Client: The target is an AhpD-like protein from Nectriaceae: MSQDQEHSEAFKKGLAVRGEVLGEKYVTKALEKCQDEYWRPAQELITEYAWGTVWTRPGLDRKQRSLLNLAFLTALKSWTELGLHTKGALRNGLTQIEIREAILQSIIYCGAPAGMEAMRVTEKAIEEYKAEASEETSRTETS

The starting nanobody is: DVQLQASGGGSVQAGGSLRLSCVASQNISSYVFQGWYRQVPGSQRERVALIVYDFTDYAGSVEGRFTISRDNAKNSIYLQMNNLKPEDSAVYYCRASNDGAYWGQGTQVTVSS

The two are predicted to dock like this:
């Protein structure tokens, strides 16, 4: 991108962290939205402040931050983001069991309907992640 | 789609240096992410260095010893590896990615005690 020299260091670090957690393909698409006048301020804000400034703070590691987000997104019923962050949680090293336990906790504190939908959303995301990881490993070994 | 050609591996004693090169068949700066990865047999590939635009990042195990760089005029990225240790022995791969990911062929680095 010809605009990389004009972004802050926090933004650029945010791209790297976002890519490690959510995947480089996802971040590439988010950057495409940064070329859109309507989307640019929102994508730049999230990349710089969420990913470059908050996710990089000491005190909680990336696994712990992913775990918190699963609960927040369940409570907000933000299903698309819950699926995305479930894959991010796995990439950060959370196990399928740890993800299940977070959603079980959310059934109690967010209500059973939201928690049951979160079970379905996270189940689907876990299955997709495993398929994606298996395919990536195969391409790496055959290259 | 880009073709990547990695080179520069070899054998060196601990404390030595090597410089890896990766030449792309087309404009490498058009990819959001470029990096170097390494793999020991029986393990998954791990990222050792990353470029996102002009920002660079490193794995903790190589911080301060390795330097990634890019030369857009030569469509190349490099990995300068200083103060090499036996645990740095691996096959090294370069990668560029956007929507899809493209890998170079591996180049073997062997560091003897």
């Amino acid at each position: 991108m010809s605009q990389d020299q004009e972004h802050s260091e926090a933004f650029k670090k945010g791209l790297a962290v976002r890519g490690e957690v959510l995947g480089e393909k996802y971040v590439t698409k988010a950057l495409e939205k940064c070329q859109d006048e309507y989307w640019r301020p929102a994508q730049e804000l999230i990349t710089e402040y969420a990913w470059g400034t908050v996710w990089t703070r000491p005190g909680l590691d990336r696994k712990q931050r992913s775990l918190l987000n699963l609960a927040f997104l369940t409570a907000l019923k933000s299903w698309t983001e819950l699926g995305l962050h479930t894959k991010g949680a796995l990439r950060n090293g959370l196990t399928q069991i740890e993800i299940r336990e977070a959603i079980l906790q959310s059934i109690i504190y967010c209500g059973a309907p939201a928690g049951m939908e979160a079970m379905r959303v996270t189940e689907k995301a876990i299955e997709e992640y495993k398929a994606e990881a298996s395919e990536e490993t195969s391409r790496t070994e055959t290259s | 789609d880009v073709q990547l050609q990695a080179s520069g591996g070899g054998s060196v004693q601990a404390g030595g240096s090597l410089r890896l090169s990766c030449v792309a068949s087309q404009n490498i700066s058009s990819y959001v992410f470029q990096g170097w990865y390494r793999q020991v047999p029986g393990s998954q590939r791990e990222r050792v260095a990353l470029i996102v635009y002009d920002f660079t990042d490193y794995a903790g195990s190589v911080e301060g010893r390795f330097t990634i760089s890019r030369d857009n005029a030569k469509n190349s990225i490099y990995l300068q590896m200083n103060n090499l240790k036996p645990e740095d022995s691996a096959v090294y791969y370069c990668r560029a990615s956007n929507d899809g990911a493209y890998w170079g062929q591996g180049t073997q680095v062997t560091v003897s005690s």

Consultant: Every structure and outcome here is a model's prediction, not an experimental measurement.

Client: Numbering each chain sequentially, the first candidate is F33N/D54L. Binder F33 in CDR1 rests against target G19, E24 and V27. Binder D54 in CDR2 forms a salt bridge with target K12 but lies near the target's acidic D4 and E9. Is the pair expected to increase affinity?

Consultant: No; a large decrease is expected, with no reliable binding pose. Losing both an aromatic surface and a salt bridge may outweigh any relief of repulsion, though their effects can't be separated.

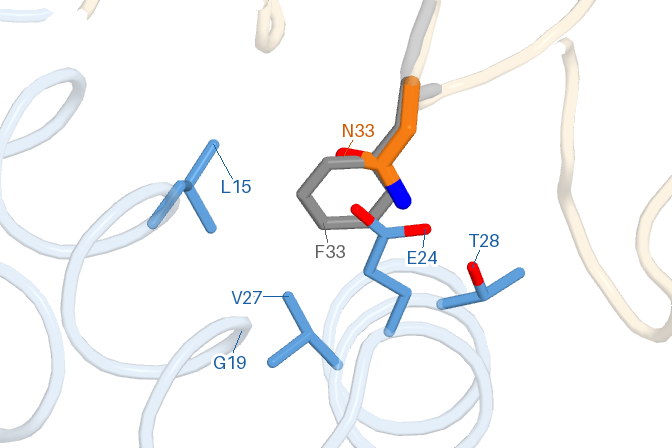
F33N overlaid on the earlier pose, with the old side chain gray, the new one orange, and target L15, G19, E24, V27 and T28 blue. These views use one predicted model apiece and draw its polar contacts as dashes; the text follows the consensus of the predictions, so the two can differ.

Client: F33R/D54M/S97R alters the same two positions plus S97 in CDR3, which hydrogen-bonds to target E24. Summarise the consequence for binding.

Consultant: Greatly reduced binding is predicted, and the binder can't be placed with confidence. Arginine could in principle pair with target E24, but these long side chains may not fit. The starting design remains the running best.

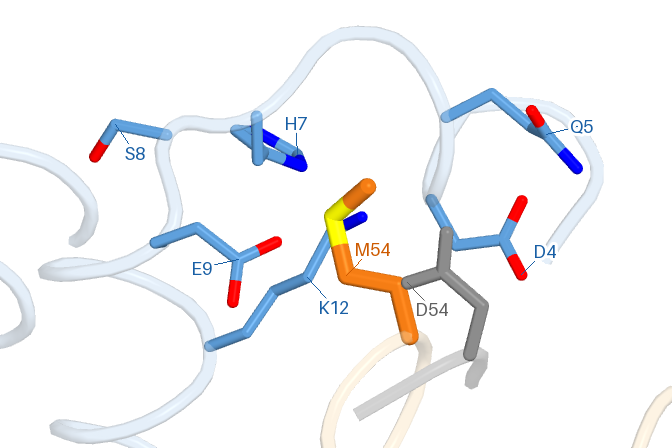
D54M overlaid on the earlier pose, near target D4, E9 and K12.

Client: In CDR3, N98 lies against target T28 and makes a backbone hydrogen bond to it, while binder D99 only grazes target K25 and T28. What's the outcome of N98G/D99E?

Consultant: A predicted improvement, making this the running best. G98 keeps the backbone bond, suggesting that the asparagine side chain is dispensable. E99 sits near the similarly charged target E32, so the contacts don't readily explain the gain.

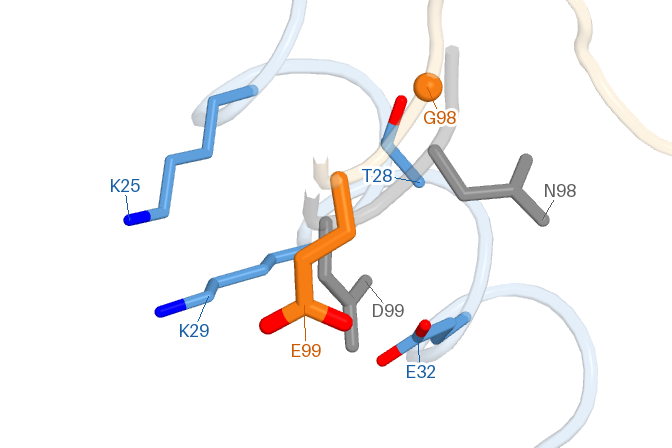
N98G/D99E beside target K25, T28, K29 and E32.

Client: Binder F33 now touches target L15 too, Y53 in CDR2 leans on target D4, K12 and L15, and binder G98 has its backbone bond. Is the binder improved by F33N/Y53W/G98N?

Consultant: It appears not; predicted binding worsens sharply, and no dependable pose emerges. F33N features in a second steep loss, hinting that the ring matters, but the other changes could contribute.

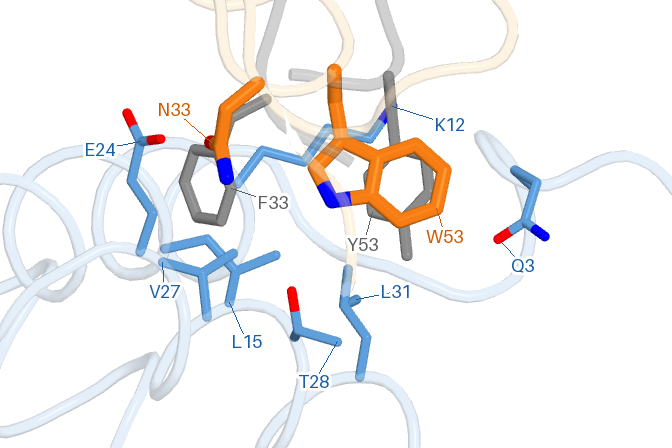
Y53W and F33N among target Q3, K12, L15, E24 and V27.

Client: F55 in CDR2 lies along target K12, K13 and A16, while binder S97 and G98 bond to target E24 and T28. True or false: F55I/S97G/G98S weakens binding.

Consultant: True, it is predicted to become much weaker, with no trustworthy pose. Isoleucine lacks the flat ring and glycine lacks the hydroxyl, and either loss might matter.

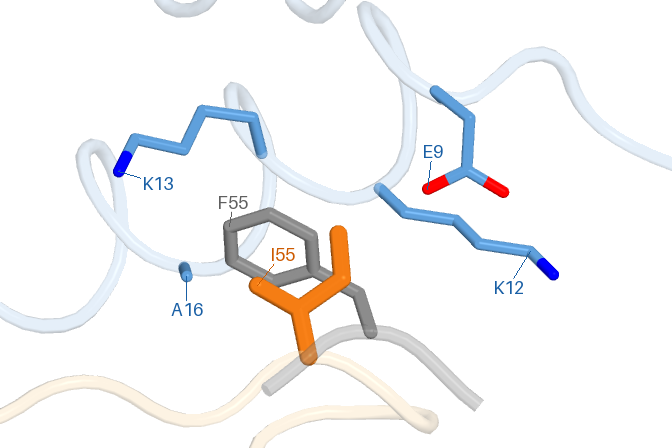
F55I beside target E9, K12, K13 and A16.

Client: S97H replaces only the serine that hydrogen-bonds to target E24. Should affinity rise?

Consultant: No; a large fall is expected, and the binder's placement becomes uncertain. This single change shows that position 97 is sensitive. Histidine can form hydrogen bonds too, so the likely problem is its size or geometry where a small hydroxyl fits.

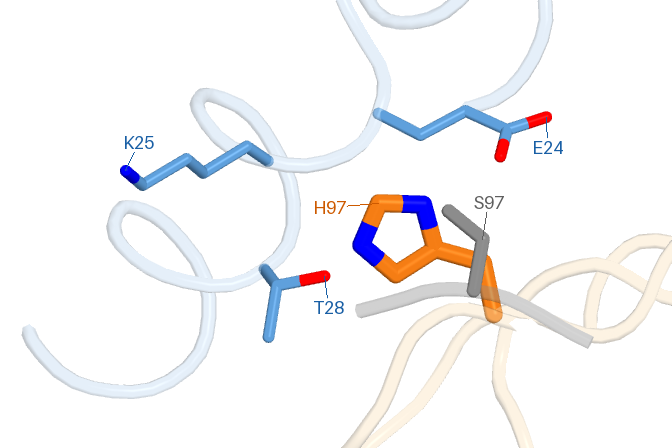
S97H beside target E24, K25 and T28.

Client: Y53F/S97Y takes the hydroxyl off the ring touching target D4, K12 and L15, and replaces that same serine. How would you sum up its effect?

Consultant: Much poorer predicted binding, without a convincing pose. Given S97H, I suspect the bulky tyrosine, whose hydroxyl sits much farther from the backbone than serine's. Y53F can't be judged separately.

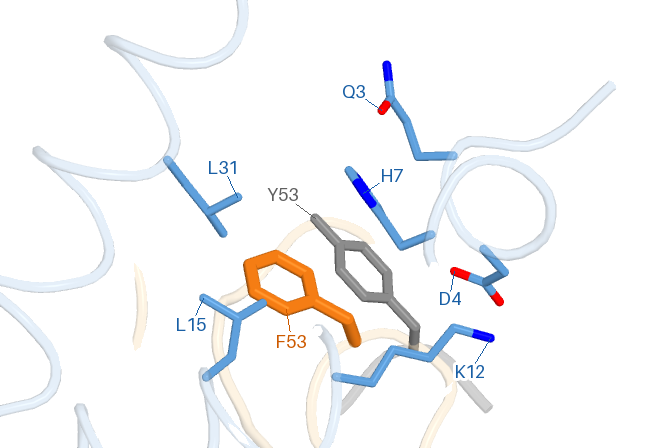
Y53F overlaid on the earlier pose, near target Q3, D4, H7, K12 and L15.

Client: Binder D54 still pairs with target K12, close to the negative charge of target E9. What comes of D54S?

Consultant: No meaningful shift is predicted, so it isn't carried forward. S54 hydrogen-bonds to target D4 and K12, with a backbone bond to D4 as well. Those bonds and reduced repulsion plausibly offset the lost salt bridge.

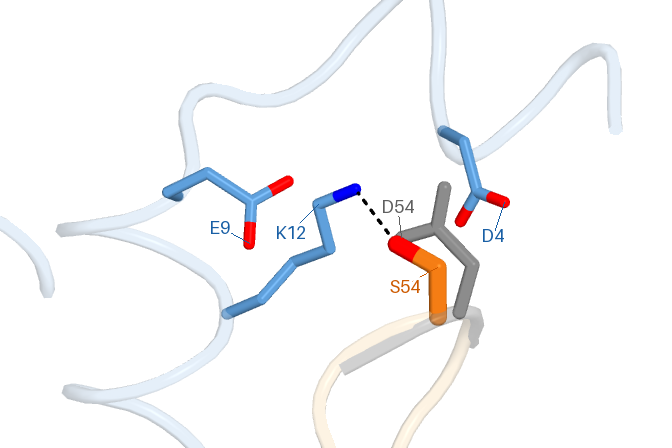
D54S beside target D4, E9 and K12.

Client: F55Y adds a hydroxyl to the ring lying against target K12, K13 and A16. Does it improve the binder?

Consultant: It appears so; predicted binding strengthens, and F55Y joins the running best. Tyrosine covers the same residues of the target helix. A more polar ring may suit the lysines, with their greasy stems and charged tips, but it gains no new partner that explains the improvement.

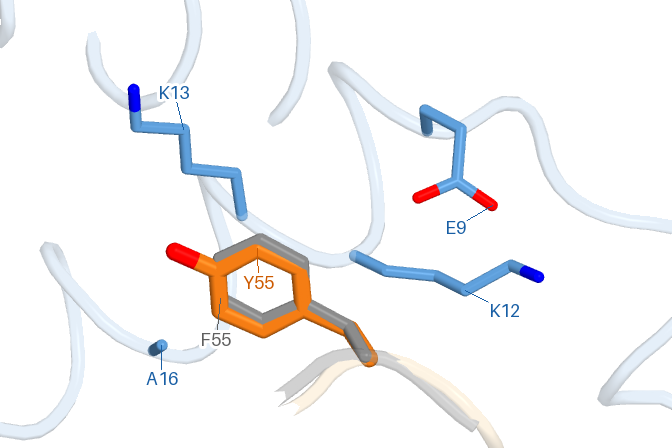
F55Y beside target E9, K12, K13 and A16.

Client: Binder Y53 now hydrogen-bonds to target Q3 and touches D4, H7, K12 and L15 there. Binder F33 and Y55 keep their helical contacts. True or false: F33Y/Y53W/Y55P makes a weaker binder.

Consultant: True, far weaker in the prediction, with no credible pose. Proline removes the aromatic ring and may distort CDR2, while the two enlarged side chains could crowd the interface. No one change can be blamed.

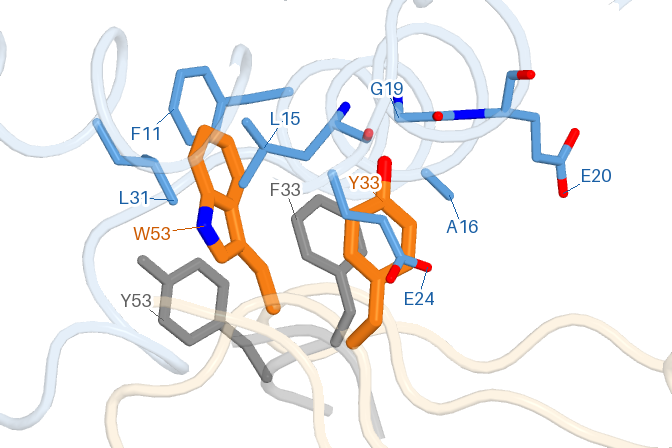
Y53W and F33Y overlaid on the earlier pose, near target L15, G19, E20 and E24.

Client: Binder D54 currently touches target D4 and bridges to target K12. Is D54H expected to raise affinity?

Consultant: No; a steep drop is expected. H54 merely brushes target D4, and the salt bridge is gone. Binder F33, V52 and Y53 lose contact with target L15, A16 and D4 respectively, though binder V32 gains target T28 and binder Y55 gains target H7. Unlike serine, histidine seems to shift the interface without replacing the bond to K12.

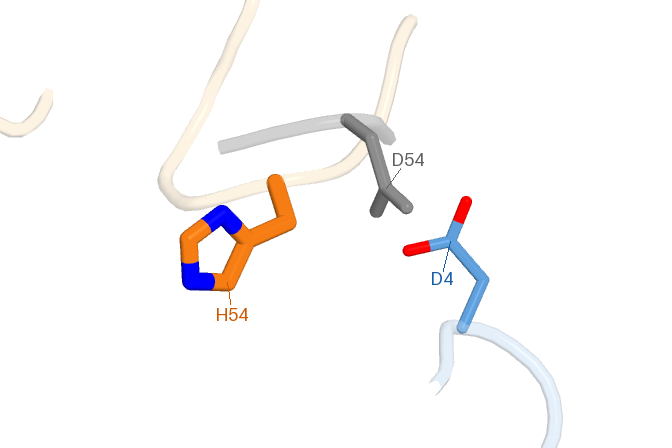
D54H near target D4, with the old binder overlaid on the new pose.

Client: Y53E replaces the ring that bonds to target Q3 and contacts D4, H7, K12 and L15. Summarise what happens.

Consultant: Predicted binding is essentially unaltered, and Y53 stays. E53 still touches target D4, H7 and K12, and hydrogen-bonds to H7. That may help offset losing Q3 and L15 and putting a negative charge near D4. The ring appears dispensable.

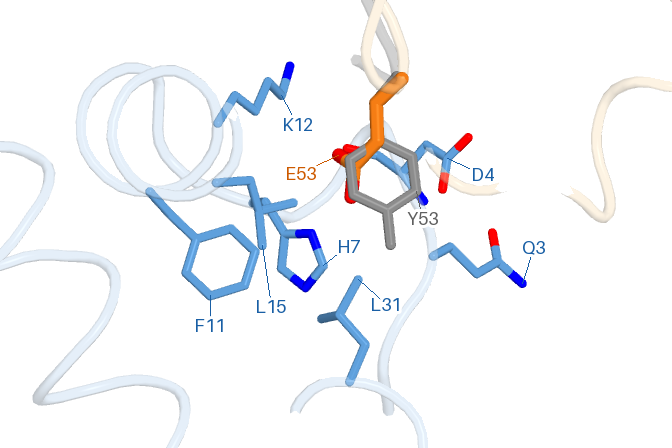
Y53E among target Q3, D4, H7, K12 and L15.

Client: Y31 in CDR1 has no lasting target contact, binder G98 bonds to target T28, and binder E99 sits near target E32. What's the outcome of Y31F/G98N/E99D?

Consultant: No appreciable shift in computed binding, so the running best stands. F31 finds no steady partner, N98 keeps the backbone bond, and D99 only skims the target. Undoing the earlier CDR3 changes costs little here, so their benefit may depend on context.

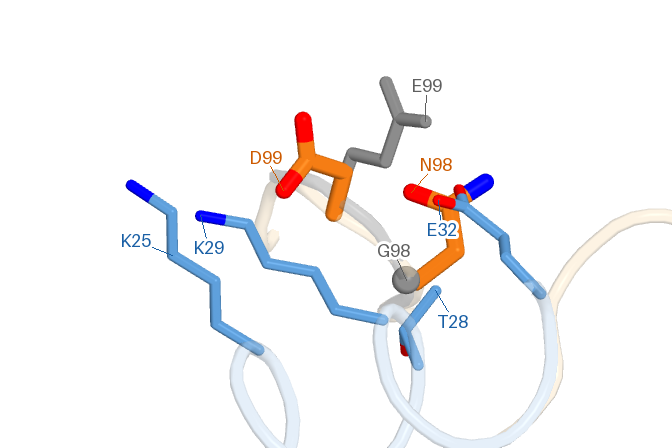
G98N/E99D beside target K25, T28, K29 and E32.

Client: In CDR1, V32 touches target L31 and Q34 has no consistent target partner. Binder D54 has its salt bridge to target K12. Is the binder improved by V32L/Q34L/D54S?

Consultant: It appears so; modelled binding is stronger, and this becomes the running best. L32 reaches target L15 as well as L31, S54 again hydrogen-bonds to target D4 and K12, and L34 makes no steady contact. D54S alone was neutral earlier, so added hydrophobic packing by L32 is a plausible cause, but Q34L or the combination could matter.

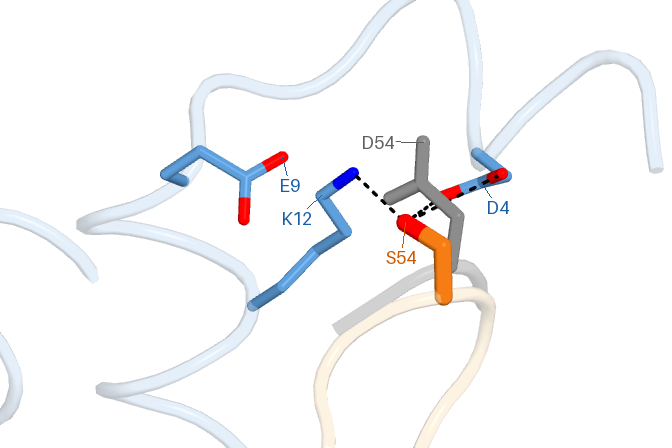
D54S with target D4, E9 and K12.

Client: S29 in CDR1 makes no stable contact with the target, and V52 in CDR2 nestles against target L15 and A16. True or false: S29D/V52T weakens binding.

Consultant: True, it is predicted to weaken, so neither change is kept. T52 retains target L15 but loses A16, while binder S97 gains packing against target E24. A hydroxyl probably suits this hydrophobic patch less than valine's methyl. Still, the A16 contact also vanishes with Y53E at no net cost, and S29D may contribute.

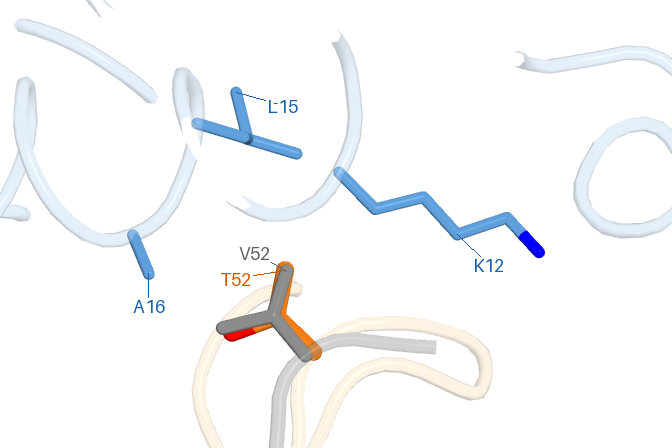
V52T beside target K12, L15 and A16.

Client: Which design comes out best overall?

Consultant: The one carrying V32L/Q34L/D54S/F55Y/N98G/D99E, which has a confidently modelled interface and is predicted to bind far better than the start: DVQLQASGGGSVQAGGSLRLSCVASQNISSYLFLGWYRQVPGSQRERVALIVYSYTDYAGSVEGRFTISRDNAKNSIYLQMNNLKPEDSAVYYCRASGEGAYWGQGTQVTVSS

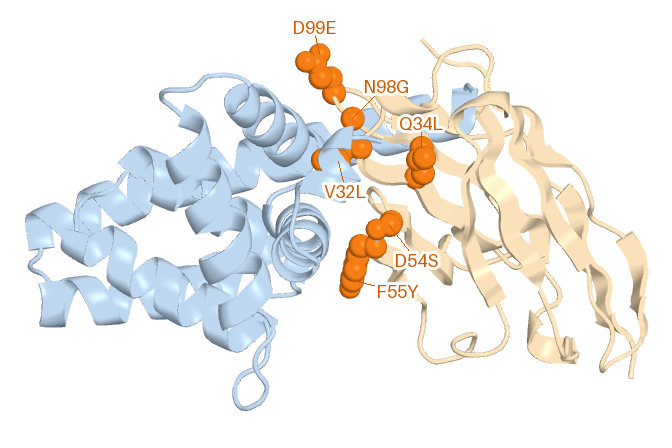
The whole final complex, with the target pale blue, the binder pale orange, and side chains that differ from the start as orange spheres.

Client: What does this target want from a binder?

Consultant: The predictions favor hydrophobic and aromatic side chains against its helical surface: leucine at binder position 32 for target L15 and L31, phenylalanine at 33 over G19, E24 and V27, valine at 52 for L15 and A16, and tyrosine at 55 along K12, K13 and A16. Of these, only the tyrosine is supported by a change made alone.

They also favor compact polar residues: serine at 97 for target E24, and serine or aspartate at 54 for target K12. Binder R47 and R95 form salt bridges with target E20 and E24, though neither is varied. Position 53 accepts tyrosine or glutamate, and 98 makes its backbone bond to target T28 as glycine or asparagine.

The clearest things to avoid are histidine at 54 and bulk at 97. More tentatively, since the evidence comes from combined changes, the predictions argue against replacing F33, making 52 polar, or giving up the aromatic ring at 55.